# Nanobody design against an HTH luxR-type domain-containing protein

The target is an HTH luxR-type domain-containing protein from Cytophagales.

Target sequence: MKTLDYSSLMDHKIRRIIRQEEFRLSHIKHFQKLTPREKEIIELVIEGLSNKEIGEMLFISRCTVEQHRKNINRKLSIRNAMQLYSYALAFDLI

Starting nanobody, numbered sequentially rather than by an antibody scheme: QVQLVESGGGLVQAEGSLRLSCLVSGDAFSSSTVGWYRQAPGKQREFVARIYRGGSTRYADSVRGRFTISKDNSKKTLYLQMGSLQPEDTAVYYCRLLSELIYWGQGTQVTVSS

Predicted structure:
Amino acid sequence: MKTLDYSSLMDHKIRRIIRQEEFRLSHIKHFQKLTPREKEIIELVIEGLSNKEIGEMLFISRCTVEQHRKNINRKLSIRNAMQLYSYALAFDLI
Amino acid sequence: QVQLVESGGGLVQAEGSLRLSCLVSGDAFSSSTVGWYRQAPGKQREFVARIYRGGSTRYADSVRGRFTISKDNSKKTLYLQMGSLQPEDTAVYYCRLLSELIYWGQGTQVTVSS
Repeated sequence: MKTLDYSSLMDHKIRRIIRQEEFRLSHIKHFQKLTPREKEIIELVIEGLSNKEIGEMLFISRCTVEQHRKNINRKLSIRNAMQLYSYALAFDLI
Repeated sequence: QVQLVESGGGLVQAEGSLRLSCLVSGDAFSSSTVGWYRQAPGKQREFVARIYRGGSTRYADSVRGRFTISKDNSKKTLYLQMGSLQPEDTAVYYCRLLSELIYWGQGTQVTVSS
């Protein structure tokens, strides 16, 4: 039986933490532009809700959700869900 | 500033019940989205239940039907009624308030024994 390489596992975890903090420091001004409603929508998007479902949850129209998502993308300079997830992790939204 | 203080955690046998409370200082409680999250040893923190400022509630699939989230705006207190508890529900439970900033409590331990 091979022994588990704890040093290699720790290095991997440390590198991930450092990358997340570097992301946070370089993007904090963008994140600070988000409104409370925009943070709610990010959270629901990451949890897999459709724009219609988000609208029903927040008592706003689907079109309003779409406009908020466009504003979020613009404020954060992002184009995809992976980038959105990175923001959520870096700023403790999830 | 906003502070969140959880209470009501403890040791309970499987199939038992607990009620968690979170007292929120500050004036933003009633106008904010509030919720419960939990973190088991060695795992990432996960969503449990949330109330949005408009009154809608959302539950994680793993707790739907067993847990009930509620709040009392006059007491600035968020509640989690936990029923049919299982060992898998063992975790530190955190209260969260989402407003202009994101505020977390210090957590309360819930331990469910078989």

All structures and binding effects described here are computed predictions, not measurements.

## Candidate 1

As a result of proline in place of Arg96 and phenylalanine in place of Leu98, both in the binder's CDR3, predicted affinity decreases sharply. No reliable pose emerges, and the starting design stays. Arg96 forms a salt bridge with target Glu43 and hydrogen-bonds to the target's Leu93 backbone, while Leu98 rests against target Pro36 and Lys39. Proline can supply neither of arginine's bonds, though either edit could be responsible.

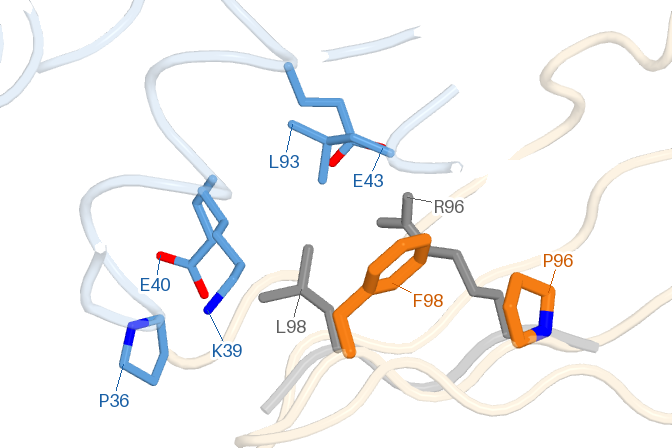
Proline at 96 and phenylalanine at 98, overlaid on the earlier pose near target Pro36, Glu43 and Leu93, with old side chains gray, new ones orange and target residues blue. These views use one predicted model apiece and draw its polar contacts as dashes; the text goes by what most predictions agree on, which may be fewer bonds.

## Candidate 2

With lysine in place of Arg50 in CDR2, predicted affinity toward the target is lost, and the edit is dropped. Lysine keeps the salt bridges to target Glu43 and Glu47. Elsewhere, CDR3 gains some packing, but binder Tyr37, Arg53 and Arg96 each lose a polar contact. Charge alone seems insufficient here; arginine's longer reach may position the binder better.

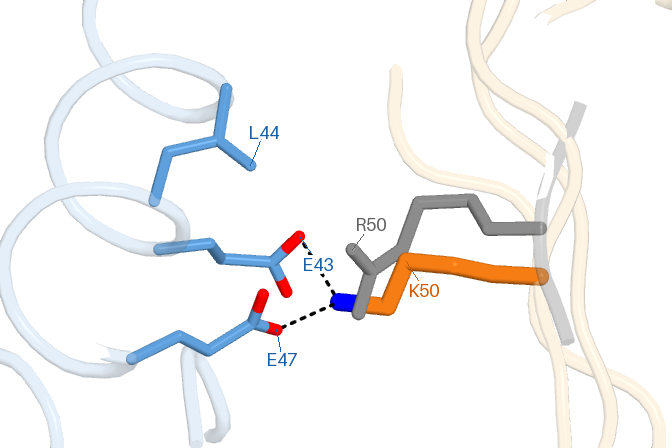
Lysine at 50 beside target Glu43, Leu44 and Glu47.

## Candidate 3

In this model, leucine in place of Ser99 and tryptophan in place of Glu100 appear to leave the binder much worse at binding the target. The complex is uncertain, and neither CDR3 edit is kept. Ser99 only grazes the target, while Glu100 lies against target Pro36 and bonds to Lys39 through its own backbone. Both replacements add bulk, and their effects cannot be separated.

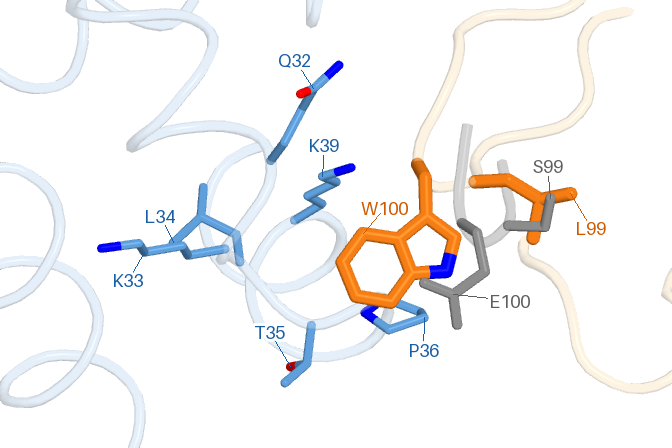
Leucine at 99 and tryptophan at 100 near target Thr35, Pro36 and Lys39.

## Candidate 4

As a result of histidine in place of Arg50 and serine in place of Thr57 in CDR2, computed affinity decreases steeply. Without a dependable pose, both are discarded. Thr57 has little contact with the target, so suspicion falls on histidine, which is short, mostly uncharged and a poor partner for target Glu43 and Glu47.

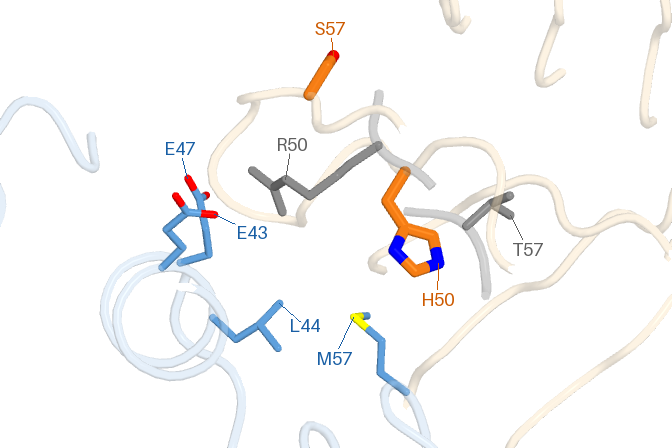
Histidine at 50 and serine at 57 near target Glu43, Glu47 and Met57.

## Candidate 5

With glutamine in place of Tyr52 in CDR2 and threonine in place of Ile102 in CDR3, much of the predicted affinity is lost. The binder's placement becomes uncertain, and the starting design stands. Tyr52 lies against target Glu40, Leu44, Met57 and Leu58, and Ile102 against target Leu93. Both edits put polar groups on largely hydrophobic surface, which may explain the decline.

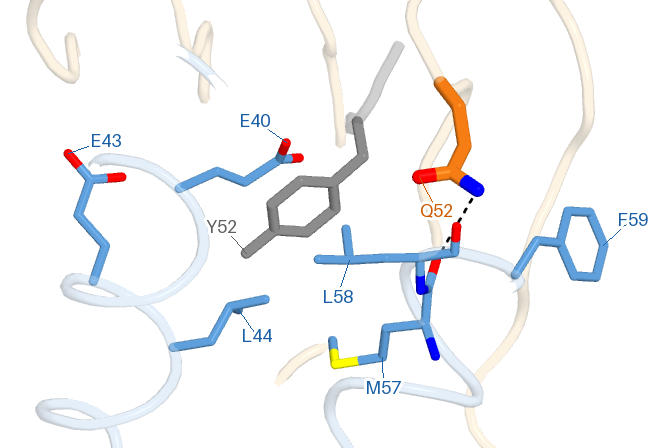
Glutamine at 52 among target Glu40, Leu44, Met57 and Leu58.

## Candidate 6

In this model, isoleucine in place of Tyr52 appears to leave the binder far worse at binding. No trustworthy pose is found, and tyrosine stays. Since isoleucine is hydrophobic too, the patch around target Leu44, Met57 and Leu58 probably needs tyrosine's broad, flat shape.

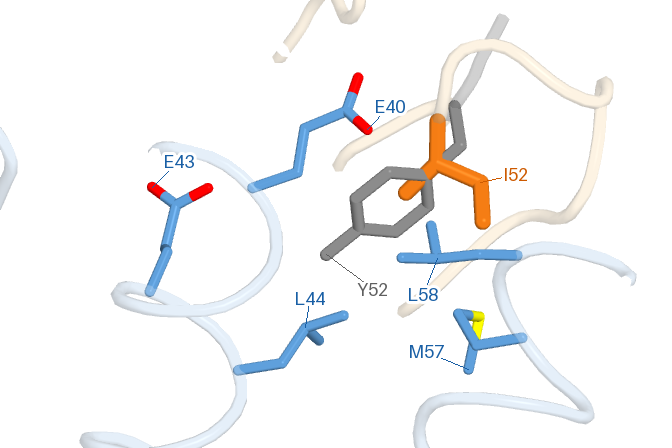
Isoleucine at 52, overlaid on the earlier pose near target Leu44, Met57 and Leu58.

## Candidate 7

As a result of asparagine in place of Ser56 in CDR2, predicted affinity increases, making this the best design so far. Serine touches target Met57 and hydrogen-bonds to its backbone. Asparagine gives up the packing but bonds to the backbone of both target Glu56 and Met57, plausibly because its amide reaches farther. Binder Trp104 also gains a hydrogen bond to the target's Asp92 backbone.

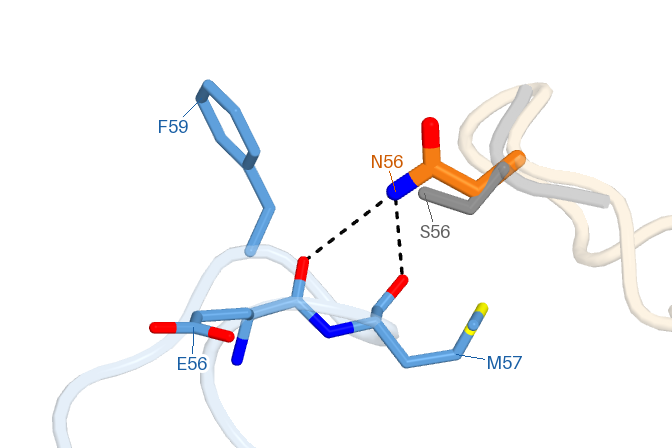
Asparagine at 56 beside target Glu56, Met57 and Phe59.

## Candidate 8

With isoleucine in place of Thr33 in CDR1 and methionine in place of Ser99, modelled affinity is largely lost. The pose is unreliable, and both are rejected. Thr33 hydrogen-bonds to target Glu40, which isoleucine's side chain cannot do. Methionine also enlarges the lightly engaged position 99, so either edit may contribute.

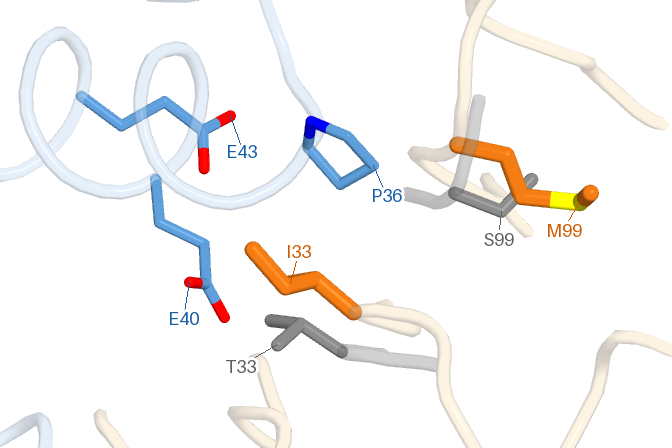
Isoleucine at 33 and methionine at 99 near target Pro36, Glu40 and Glu43.

## Candidate 9

In this model, asparagine in place of Thr57 and lysine in place of Arg96 appear to leave the binder better at binding the target. Both enter the best design so far. Binder position 57 stays peripheral. Lys96 retains the bonds to target Glu43 and the Leu93 backbone, and now also packs against Leu93.

Binder Leu98 shifts from target Pro36 to Glu40, Trp104 meets target Ile94, and Tyr37 loses its hydrogen bond to target Glu43. The contacts point toward lysine as the useful edit, but it is not tested alone.

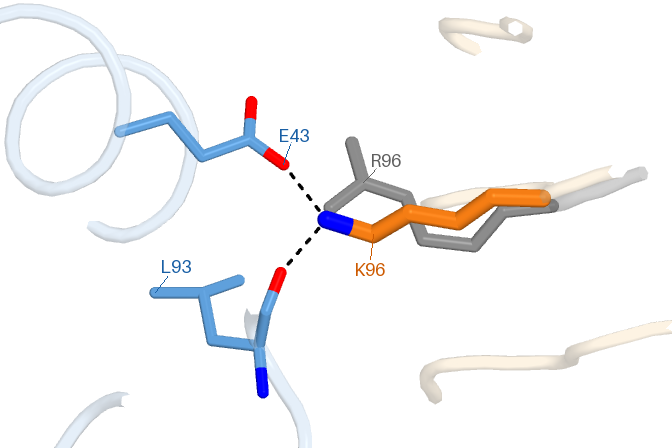
Lysine at 96 beside target Glu43 and Leu93.

## Candidate 10

As a result of phenylalanine in place of Lys96, predicted affinity decreases greatly, so lysine stays. The binder adopts a different pose, with the ring against target Ile18 and this position's links to Glu43 and Leu93 gone. A positive, hydrogen-bonding side chain here seems to anchor the original pose.

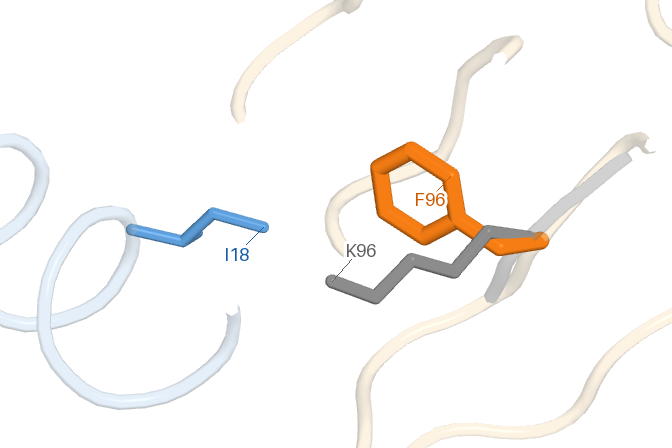
Phenylalanine at 96 near target Ile18, with the earlier binder overlaid on the new pose.

## Candidate 11

With asparagine in place of Gly54 in CDR2 and tryptophan in place of Glu100, predicted affinity toward the target is gained. This becomes the best design so far. Where glycine only brushes target Phe59, Asn54 packs against it and hydrogen-bonds to the backbone of target Met57 and Leu58. Trp100 spreads over target Leu34, Thr35 and Pro36 and keeps its backbone bond to target Lys39, which binder Ser99 now also reaches through its backbone.

Either edit could drive the gain. Tryptophan's fit here suggests that leucine at 99 was the trouble in candidate 3, although the surrounding sequence has since changed.

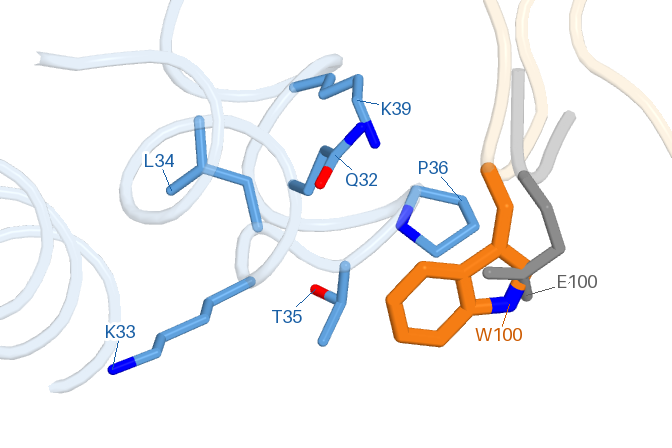
Tryptophan at 100 beside target Leu34, Thr35, Pro36 and Lys39.

## Candidate 12

In this model, phenylalanine in place of Asn57 appears to leave the binder no better or worse at binding, and asparagine is retained. Both residues scarcely reach target Met57, which probably explains the tolerance.

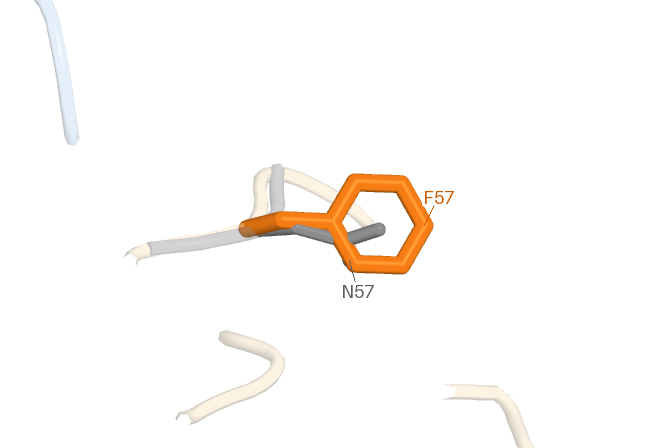
Phenylalanine at 57, with no target residue close enough to be drawn.

## Candidate 13

As a result of asparagine in place of Arg58 in CDR2 and valine in place of Ile102, computed affinity decreases sharply. Neither is kept. Arg58 forms a salt bridge with target Glu47 and lies along Leu49 and Met57; asparagine retains only Met57. Ile102 by now touches target Phe31, Lys39, Asp92 and Leu93, whereas valine reaches only Leu93. Both shortenings plausibly cost binding.

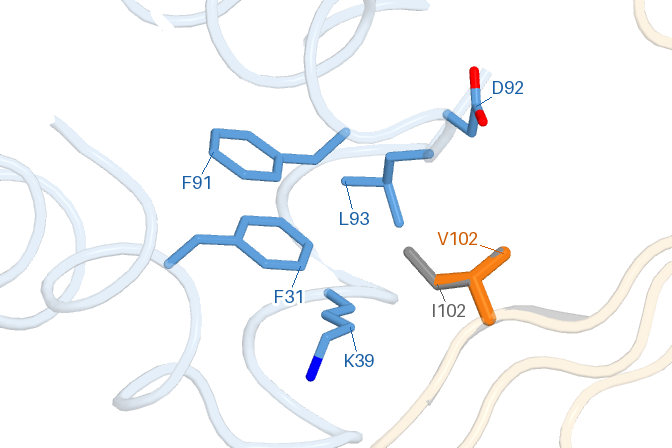
Valine at 102 near target Phe31, Lys39, Asp92 and Leu93.

## Candidate 14

With phenylalanine in place of Tyr52 and glutamate in place of Leu98, much of the expected affinity is lost. No convincing pose remains, and both are dropped. Phenylalanine keeps the ring but lacks the hydroxyl. Glutamate brings negative charge to where leucine packs against target Lys39 and Glu40. Repulsion from Glu40 is plausible, but a role for the hydroxyl cannot be excluded.

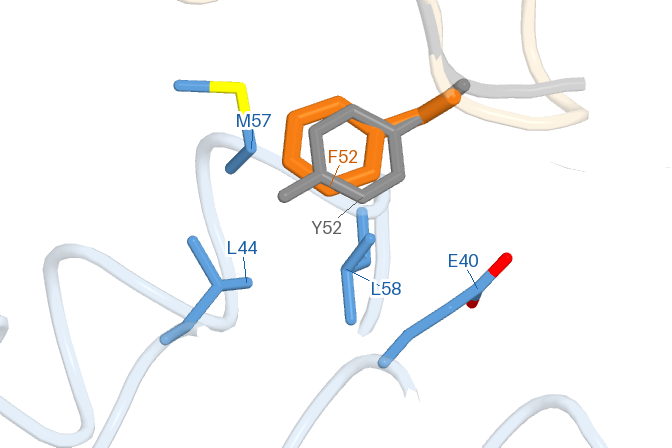
Phenylalanine at 52, overlaid on the earlier pose near target Glu40, Leu44, Met57 and Leu58.

## Candidate 15

In this model, serine in place of Arg50 and lysine in place of Arg58 appear to leave the binder far worse at binding. The pose is undetermined, and both arginines stay. Serine cannot form salt bridges with target Glu43 and Glu47, while lysine preserves charge but may not match Arg58's packing.

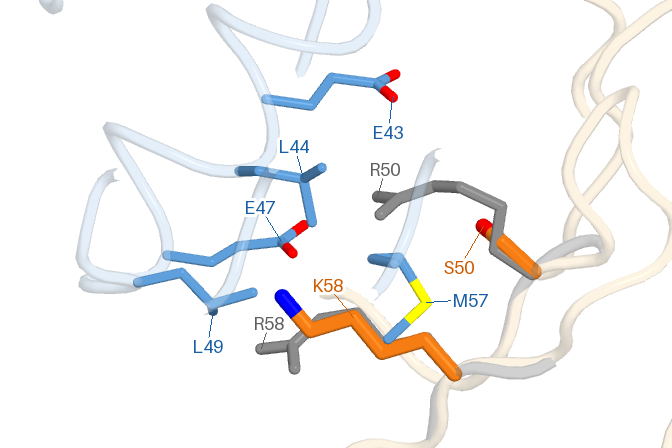
Serine at 50 and lysine at 58, overlaid on the earlier pose near target Glu43, Glu47 and Leu49.

## Candidate 16

As a result of tyrosine in place of Leu98, predicted affinity decreases steeply, and leucine remains. Tyrosine trades contact with target Lys39 and Glu40 for packing and a hydrogen bond at Glu43. Binder Arg45 gains a salt bridge to target Asp92, but binder Arg50 and Lys96 lose packing, and Ser99 loses its backbone bond. The ring seems to disturb its neighbours more than its new bond repays.

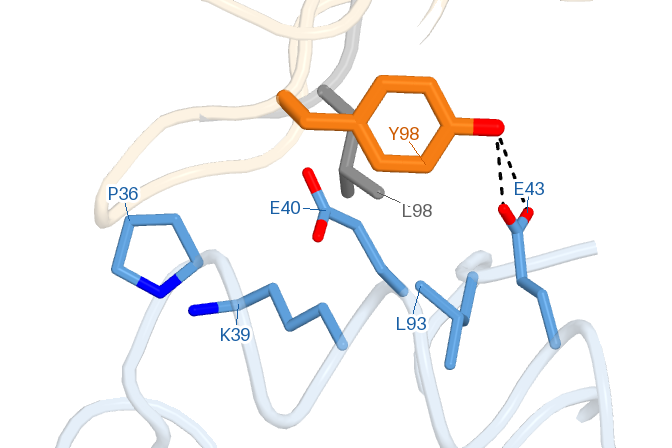
Tyrosine at 98 near target Lys39, Glu40 and Glu43.

## Candidate 17

With tryptophan in place of Asn56 and tyrosine in place of Trp100, a large share of predicted affinity is lost, and neither is adopted. Trp56 lies against target Met57 and Phe59 but forfeits the hydrogen bond to the Met57 backbone. Tyr100 keeps its contacts with target Pro36 and Lys39 but no longer covers Leu34 and Thr35. Either loss could matter.

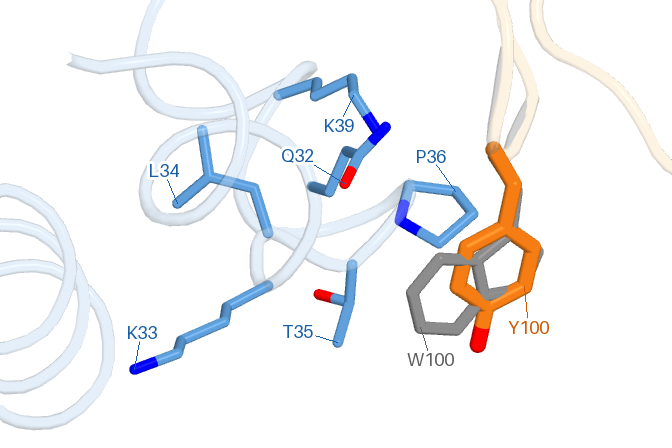
Tyrosine at 100 near target Leu34, Thr35, Pro36 and Lys39.

## Candidate 18

In this model, arginine in place of Asn56 and glutamine in place of Arg58 appear to leave the binder much worse at binding. Both are discarded. Arg56 preserves asparagine's contacts and adds packing against target Met57. Gln58 reduces the salt bridge with target Glu47 to a hydrogen bond and loses packing against Glu47 and Leu49, while binder Ile102 parts from target Asp92. Position 58 is the likelier cause, though it is not isolated.

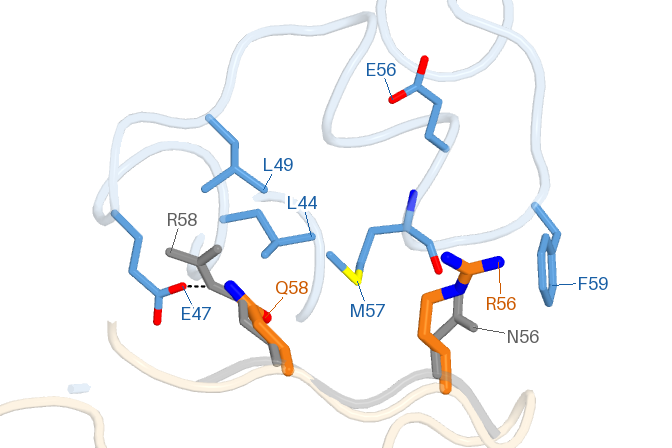
Arginine at 56 and glutamine at 58 near target Glu47, Leu49, Met57 and Phe59.

## What the target wants from a binder

The overall best is candidate 11, which carries Asn54, Asn56, Asn57, Lys96 and Trp100. It has a confidently modelled interface and is predicted to bind far better than the starting design.

Final sequence: QVQLVESGGGLVQAEGSLRLSCLVSGDAFSSSTVGWYRQAPGKQREFVARIYRNGNNRYADSVRGRFTISKDNSKKTLYLQMGSLQPEDTAVYYCKLLSWLIYWGQGTQVTVSS

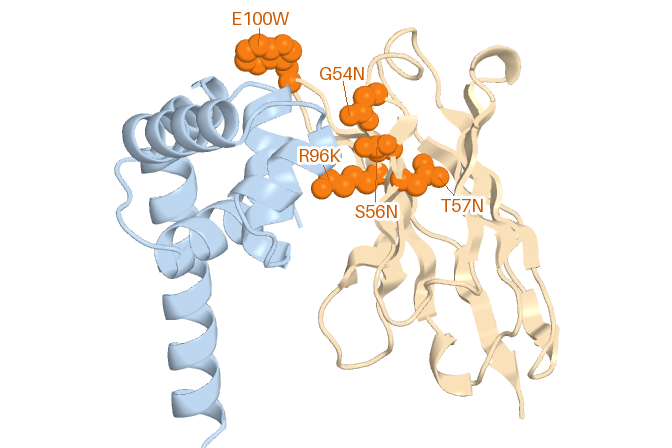
The final complex, with the target pale blue, the binder pale orange and side chains that differ from the start as orange spheres.

The predictions favor positive side chains facing target Glu43 and Glu47: arginine at binder positions 50 and 58, and lysine or arginine at 96. They favor Tyr52 over the target's Leu44, Met57 and Leu58 patch, with asparagines at 54 and 56 bonding to the nearby backbone and Thr33 bonding to target Glu40. In CDR3, the preferred design packs Leu98 against target Lys39 and Glu40, Trp100 over Leu34 to Pro36, and Ile102 against Phe31 and Leu93. Binder position 57 appears permissive.

The predictions argue against lysine at 50, isoleucine at 52, phenylalanine at 96 and tyrosine at 98. On weaker evidence from paired edits, they also discourage removing the charge at 50 or 58, enlarging Ser99, shrinking Trp100 or Ile102, and giving up the hydrogen bonds at 33 and 56.